# Reading a nanobody interface, side chain by side chain

An isoleucine on a strand of the target offers its backbone for hydrogen bonding, and the CDR3 loop of a nanobody lies alongside it. Next to this strand, helices present a largely hydrophobic surface. The target is glutamine--fructose-6-phosphate aminotransferase [isomerizing] from an Oscillospiraceae bacterium, and the binder is a 124-residue VHH.

Target sequence: MLLSDTEKIKPFAETANSSGYICFIGRGLDYCTAMEASLKLKEISYIPCEAYAAGELKHGTISLIDKDSLTVALCGFNELKSKTVSNVNEVKARDGKIITVADSDADIIIPETMDLFTPMLEIIPMQLLAYYTALSRGCPIDKPRNLAKSVTVE

Starting nanobody: QVQLQESGGGLVQAGGSLRLSCTVSGRIDNILGMGWFRQAAGKGREFVAAMDVGDGSPYHTDSVKGRFTISKDSAKNTMYLQMNSLKPEDTAVYYCAHLFLDSSSNSVVFELNWGQGTQVTVSS

Every structure and binding effect here is a computer prediction, not a measurement. Numbering runs sequentially along each chain rather than by an antibody scheme. Each step alters the best design so far, and residues belong to the binder unless assigned to the target.

## CDR3 and the neighboring CDR1

What happens when Val108→Thr, Val109→Ile and Phe110→Leu alter the stretch that runs along target Ile108 and Ile109? The combination is predicted to be very harmful, and the binder has no reliable placement. Lost hydrophobic fit is plausible, but no single substitution can be blamed.

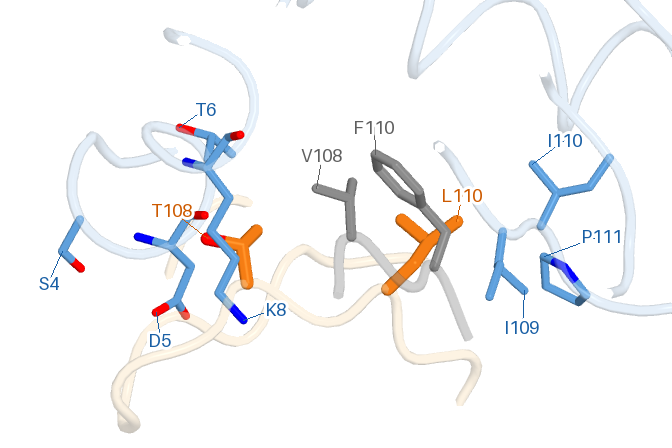
Phe110→Leu and Val108→Thr overlaid on the earlier pose near target Lys8 and Ile109, with old side chains gray, new ones orange and target residues blue. Each close-up shows one of several predicted models, with close polar atoms joined by dashes; the description keeps to bonds found in a majority of the models.

Asp29 touches target Leu2, Asn106 has no steady partner, and Ser107 grazes target Lys8, so how do Asp29→Ser, Asn106→Lys and Ser107→Pro fare? Together they are predicted to be severely harmful, leaving the pose uncertain. Such sparse contacts explain little, though proline might distort the loop.

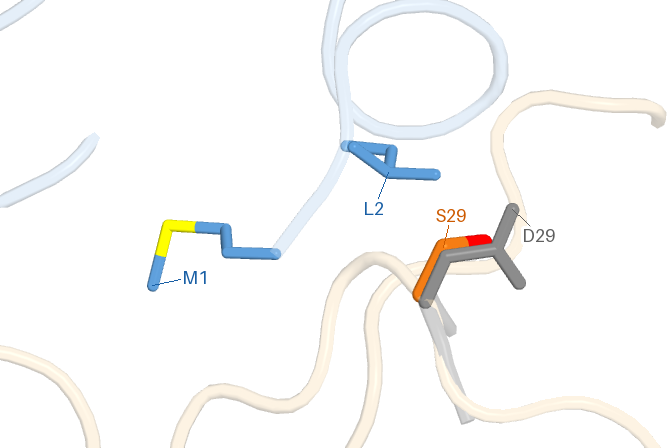
Asp29→Ser overlaid on the earlier pose beside target Met1 and Leu2.

What does Phe110→Tyr do to a ring that sits against target Ile108, Pro125 and Leu128? The added hydroxyl is predicted to be very harmful. No convincing complex emerges, perhaps because this nonpolar pocket offers neither room nor a hydrogen-bond partner.

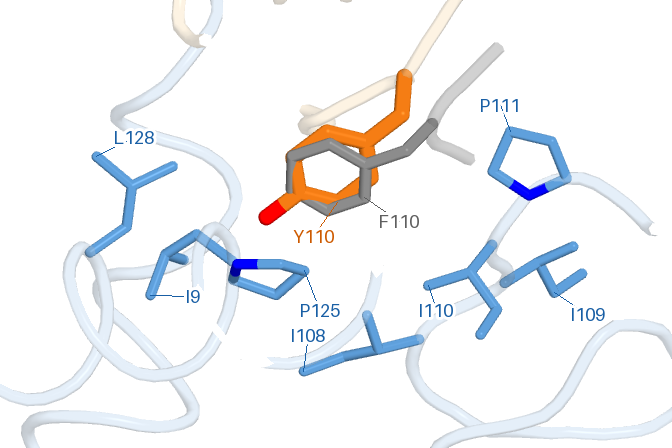
Phe110→Tyr overlaid on the earlier pose among target Ile108, Pro125 and Leu128.

Does shape matter in Leu32→Ile, where CDR1 meets target Leu128? This substitution is predicted to be harmful, and the binding position becomes unclear. Isoleucine branches closer to the backbone and may reach the helix less comfortably.

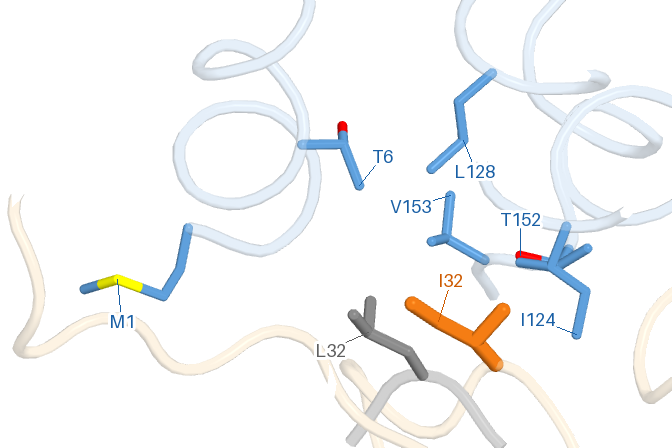
Leu32→Ile near target Thr6, Ile124 and Leu128.

How about Leu112→Val, which shortens a side chain resting on target Pro111? The prediction is that it is harmful. Valine still touches that proline, but binder Leu99 loses target Leu121, suggesting that the longer side chain supports its neighbor.

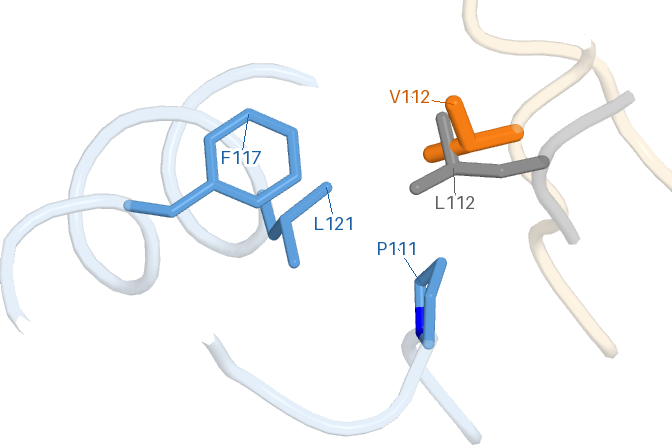
Leu112→Val with target Pro111, Phe117 and Leu121.

Val108 contacts target Lys8, Phe12 and Ile108 and shares a backbone hydrogen bond with target Ile109; what follows from Val108→Phe? The ring is predicted to be highly harmful. There is no dependable pose to inspect, but its bulk could push the paired backbones apart.

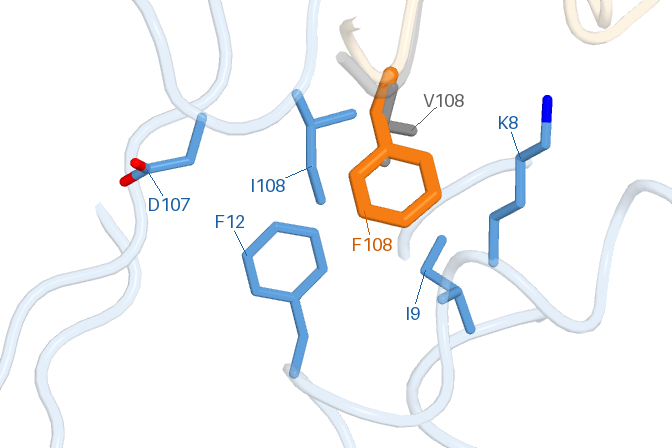
Val108→Phe beside target Lys8, Phe12 and Ile108.

What comes of Leu101→Glu, next to target Asp5, Thr6 and Lys8? It is predicted to be very harmful, with no settled binding mode. Lost nonpolar contact and repulsion from the aspartate may outweigh any attraction to the lysine.

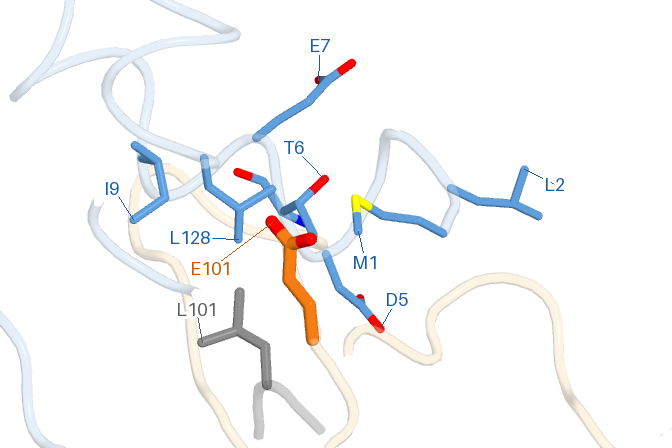
Leu101→Glu overlaid on the earlier pose near target Asp5, Thr6 and Glu7.

What if Leu32→Lys, Val108→Trp and Glu111→Asn arrive together, replacing a contact with target Leu128, the valine beside target Phe12, and a faint touch on target Pro111? The set is predicted to be severely harmful and cannot be placed with confidence. Tryptophan may crowd the strand and lysine may bury a charge, but their effects are not separated.

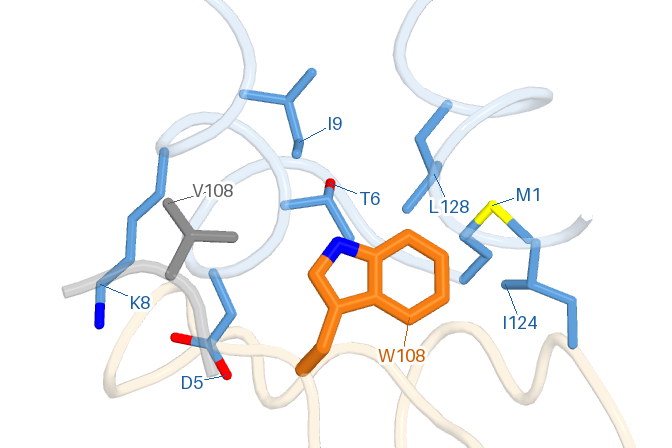
Val108→Trp overlaid on the earlier pose near target Lys8, Ile9 and Leu128.

How do Asp29→Ser, Asp102→Gly and Val108→Leu combine, given that the first position touches target Leu2, the second hydrogen-bonds through backbone to target Lys8, and the third adjoins target Phe12? A very harmful effect is predicted, and the pose is unresolved. Glycine could loosen CDR3, although any of the three might contribute.

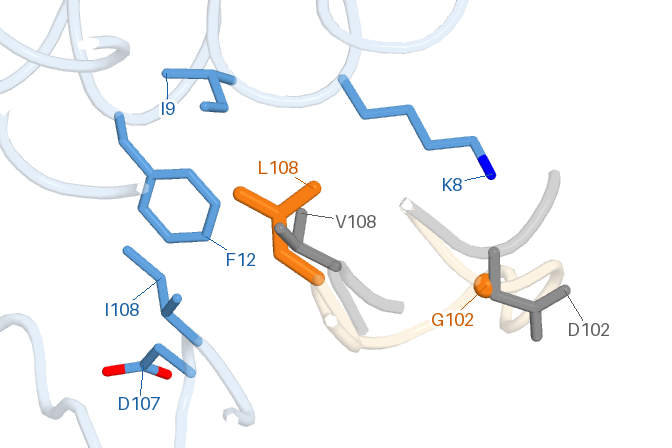
Val108→Leu and Asp102→Gly with target Lys8, Phe12 and Ile108.

Does the uncharged Leu101→Gln behave differently from glutamate against target Asp5, Thr6 and Lys8? It too is predicted to be very harmful, again without a trustworthy pose. Charge alone therefore seems insufficient as an explanation, and leucine's hydrophobic surface probably matters.

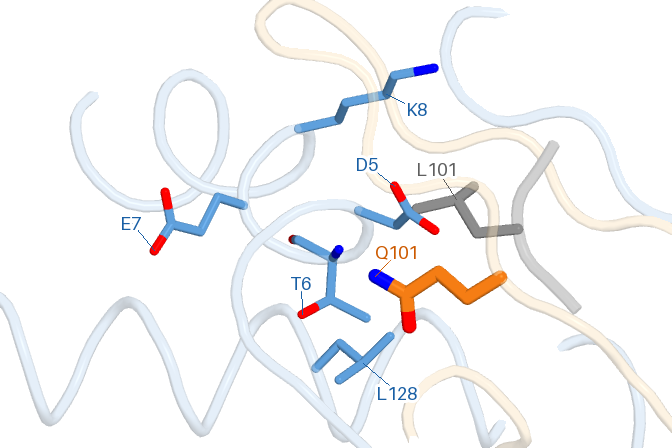
Leu101→Gln overlaid on the earlier pose near target Asp5, Thr6 and Lys8.

## CDR2, the helical face and the strand beside it

The best design so far is still the starting one; what does Gly54→Ile do at a CDR2 position with no steady target contact? It is predicted to be helpful and is carried forward. The pose shifts, Ile54 meets target Gln127 and Leu128, and binder Asp52 gains a hydrogen bond to that glutamine. Covering more of the helix is the likely benefit.

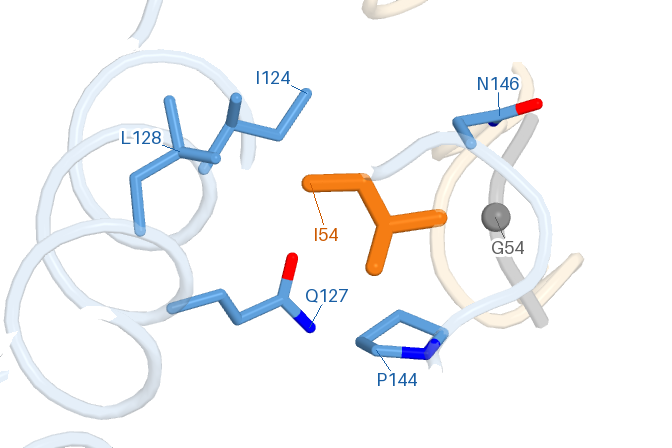
Gly54→Ile near target Ile124, Gln127 and Leu128.

With Ile54 in place, how does Val108→Leu fare alone against target Lys8, Phe12 and Ile108? It is predicted to be harmful, so valine stays. Leucine keeps the old contacts and adds target Ile9, while binder Arg45 reaches target Met114. However, Leu101 loses target Thr6 and Lys8, and Phe110 loses target Ile9, so the larger residue may be displacing its neighbors.

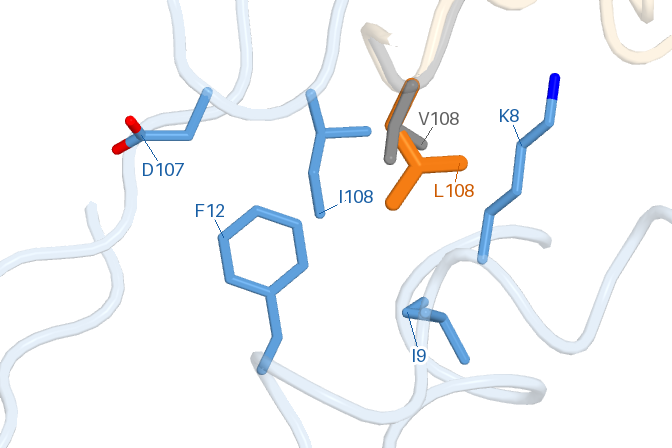
Val108→Leu among target Lys8, Ile9, Phe12 and Ile108.

Leu32 now lies against target Ile124 and Leu128, so what does Leu32→Tyr change? Tyrosine is predicted to be helpful and joins the best design so far. It keeps both partners, Ser107 gains a backbone hydrogen bond to target Lys8, and Val108 replaces Phe110 against target Ile9. The broad ring may cover the helix better, though the contacts do not settle this.

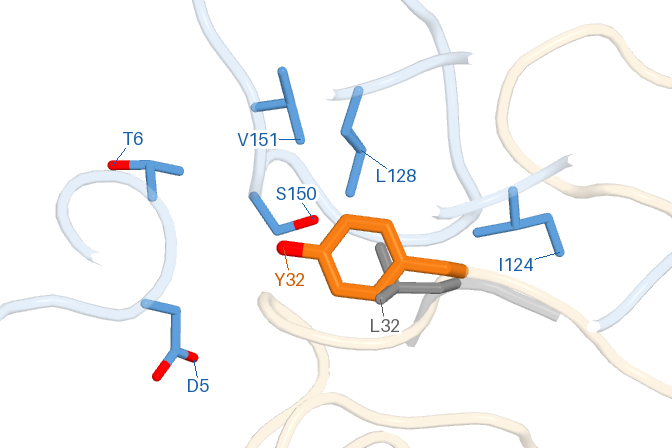
Leu32→Tyr near target Thr6, Ile124 and Leu128.

What about Gly33→Leu, Asp52→Asn and Ser57→Arg together? Gly33 only brushes target Met120 and Ile124, Asp52 touches both and hydrogen-bonds to target Gln127, and Ser57 has no steady partner. The trio is predicted to be helpful, and all three are kept.

Leu33 lies against target Phe117, Met120 and Ile124, Asn52 retains just the hydrogen bond, and Arg57 forms a salt bridge with target Glu36. Binder Phe47 and Phe110 gain helix contacts, while Ala50 loses its own and Asp55 gives up a salt bridge to target Lys40. Filling a hydrophobic gap and pairing charges could both help, but no substitution is isolated.

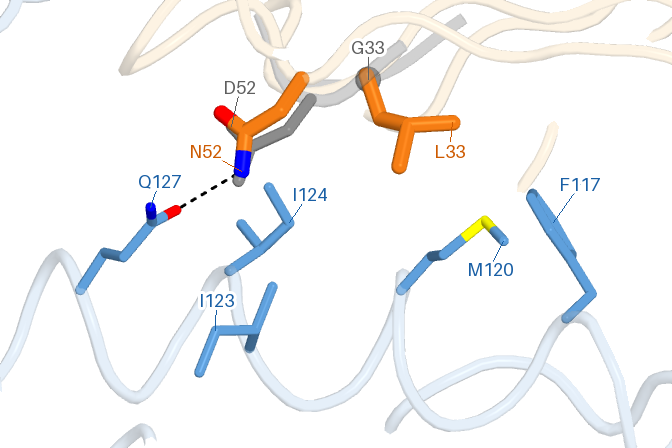
Asp52→Asn and Gly33→Leu with target Phe117, Met120, Ile124 and Gln127.

## The target's terminal loops and nearby contacts

What results from Tyr32→Leu, Val53→Tyr and Asn106→Ser? By now Tyr32 touches target Thr6, Ile124, Leu128 and Asn146, Val53 grazes target Arg145 and Asn146, and Asn106 engages target Met1 through Leu3. The set is predicted to be harmless, but it offers no clear gain and is not kept. Tyr53 contacts target Asn146 and makes a backbone hydrogen bond to it, Leu32 retains only target Thr6 and Ile124, and Ser106 has no steady contact. Gains and losses may cancel.

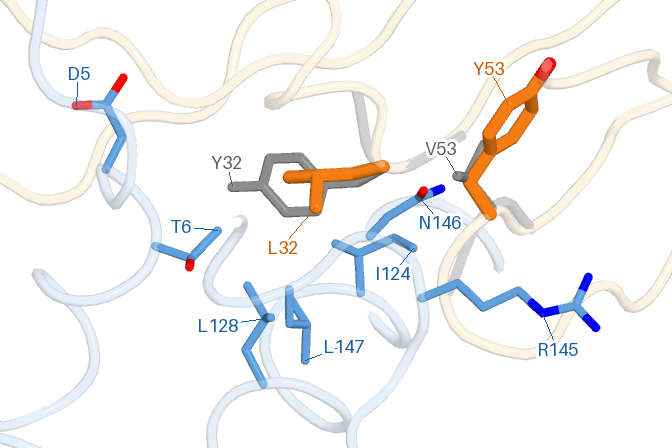
Tyr32→Leu and Val53→Tyr near target Thr6, Ile124 and Asn146.

Does Ser107→Val matter, when the serine only skims target Lys8? The prediction is essentially neutral, and serine remains. Val107 makes a backbone hydrogen bond to that lysine, and Leu101 gains target Thr6. Serine has made such a bond too, so the side chain may contribute little.

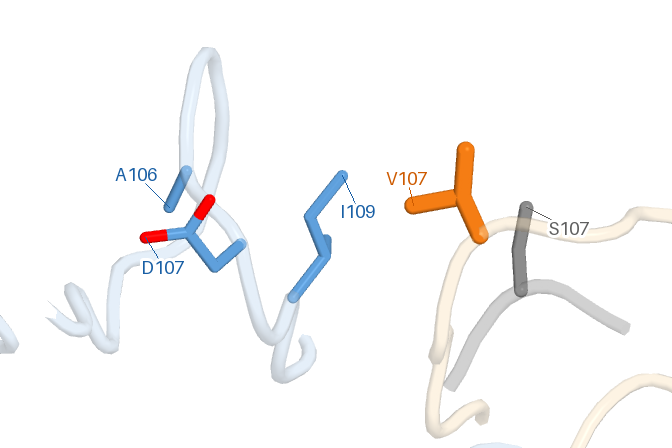
Ser107→Val beside target Ala106, Asp107 and Ile109.

How sensitive is the contact with target Ile124, Gln127, Leu128 and Pro144 to Ile54→Leu? This swap is predicted to be harmless, with no advantage, so isoleucine stays. Leucine loses the proline but keeps the helix contacts, suggesting that those matter more.

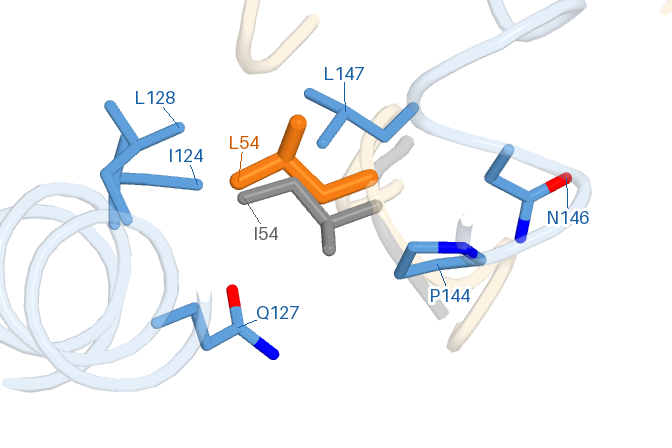
Ile54→Leu with target Ile124, Gln127, Leu128 and Pro144.

What does Val108→Leu do now that valine touches target Ile9 as well as target Lys8, Phe12 and Ile108? Here it is predicted to be harmless, though it is not adopted. Leucine preserves those contacts and the backbone bond to target Ile109, and its neighbors lose nothing. Tolerance for a little extra bulk apparently depends on the surrounding interface.

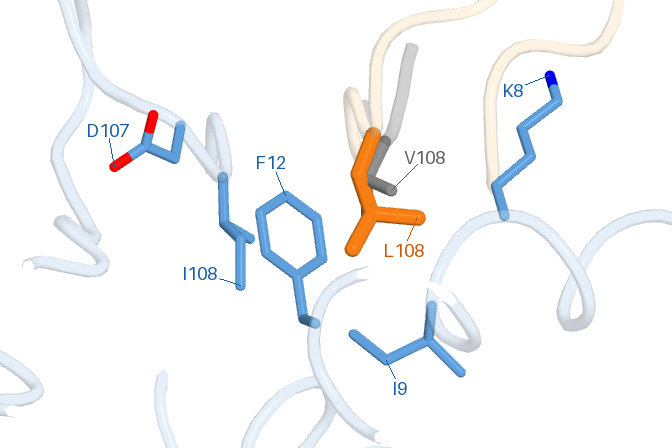
Val108→Leu against target Lys8, Ile9, Phe12 and Ile108.

## The whole interface

The best design overall carries Leu32→Tyr, Gly33→Leu, Asp52→Asn, Gly54→Ile and Ser57→Arg. It is predicted to bind far better than the starting nanobody, and its interface is modelled with confidence.

Final nanobody: QVQLQESGGGLVQAGGSLRLSCTVSGRIDNIYLMGWFRQAAGKGREFVAAMNVIDGRPYHTDSVKGRFTISKDSAKNTMYLQMNSLKPEDTAVYYCAHLFLDSSSNSVVFELNWGQGTQVTVSS

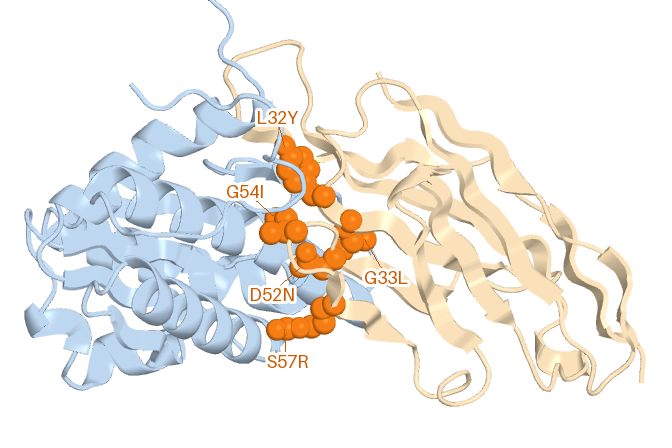
The final complex, with the target pale blue, the binder pale orange and side chains that differ from the start as orange spheres.

What does this target want from a binder? The predictions favor a CDR3 that pairs its backbone with target Ile109, with a compact hydrophobic residue at binder position 108, phenylalanine at 110, and leucines at 101 and 112. They disfavor a hydroxyl on ring 110, an aromatic at 108, glutamate or glutamine at 101, and shortening 112 to valine.

Across the target helix from Phe117 to Leu128, where binder Phe37, Phe47, Tyr59 and Leu99 already lie, the predictions favor wider hydrophobic coverage: isoleucine or leucine at binder position 54, and tyrosine at 32, where isoleucine is best avoided. They also favor, as a group, Leu33 against that helix, Asn52 hydrogen-bonded to target Gln127, and Arg57 paired with target Glu36.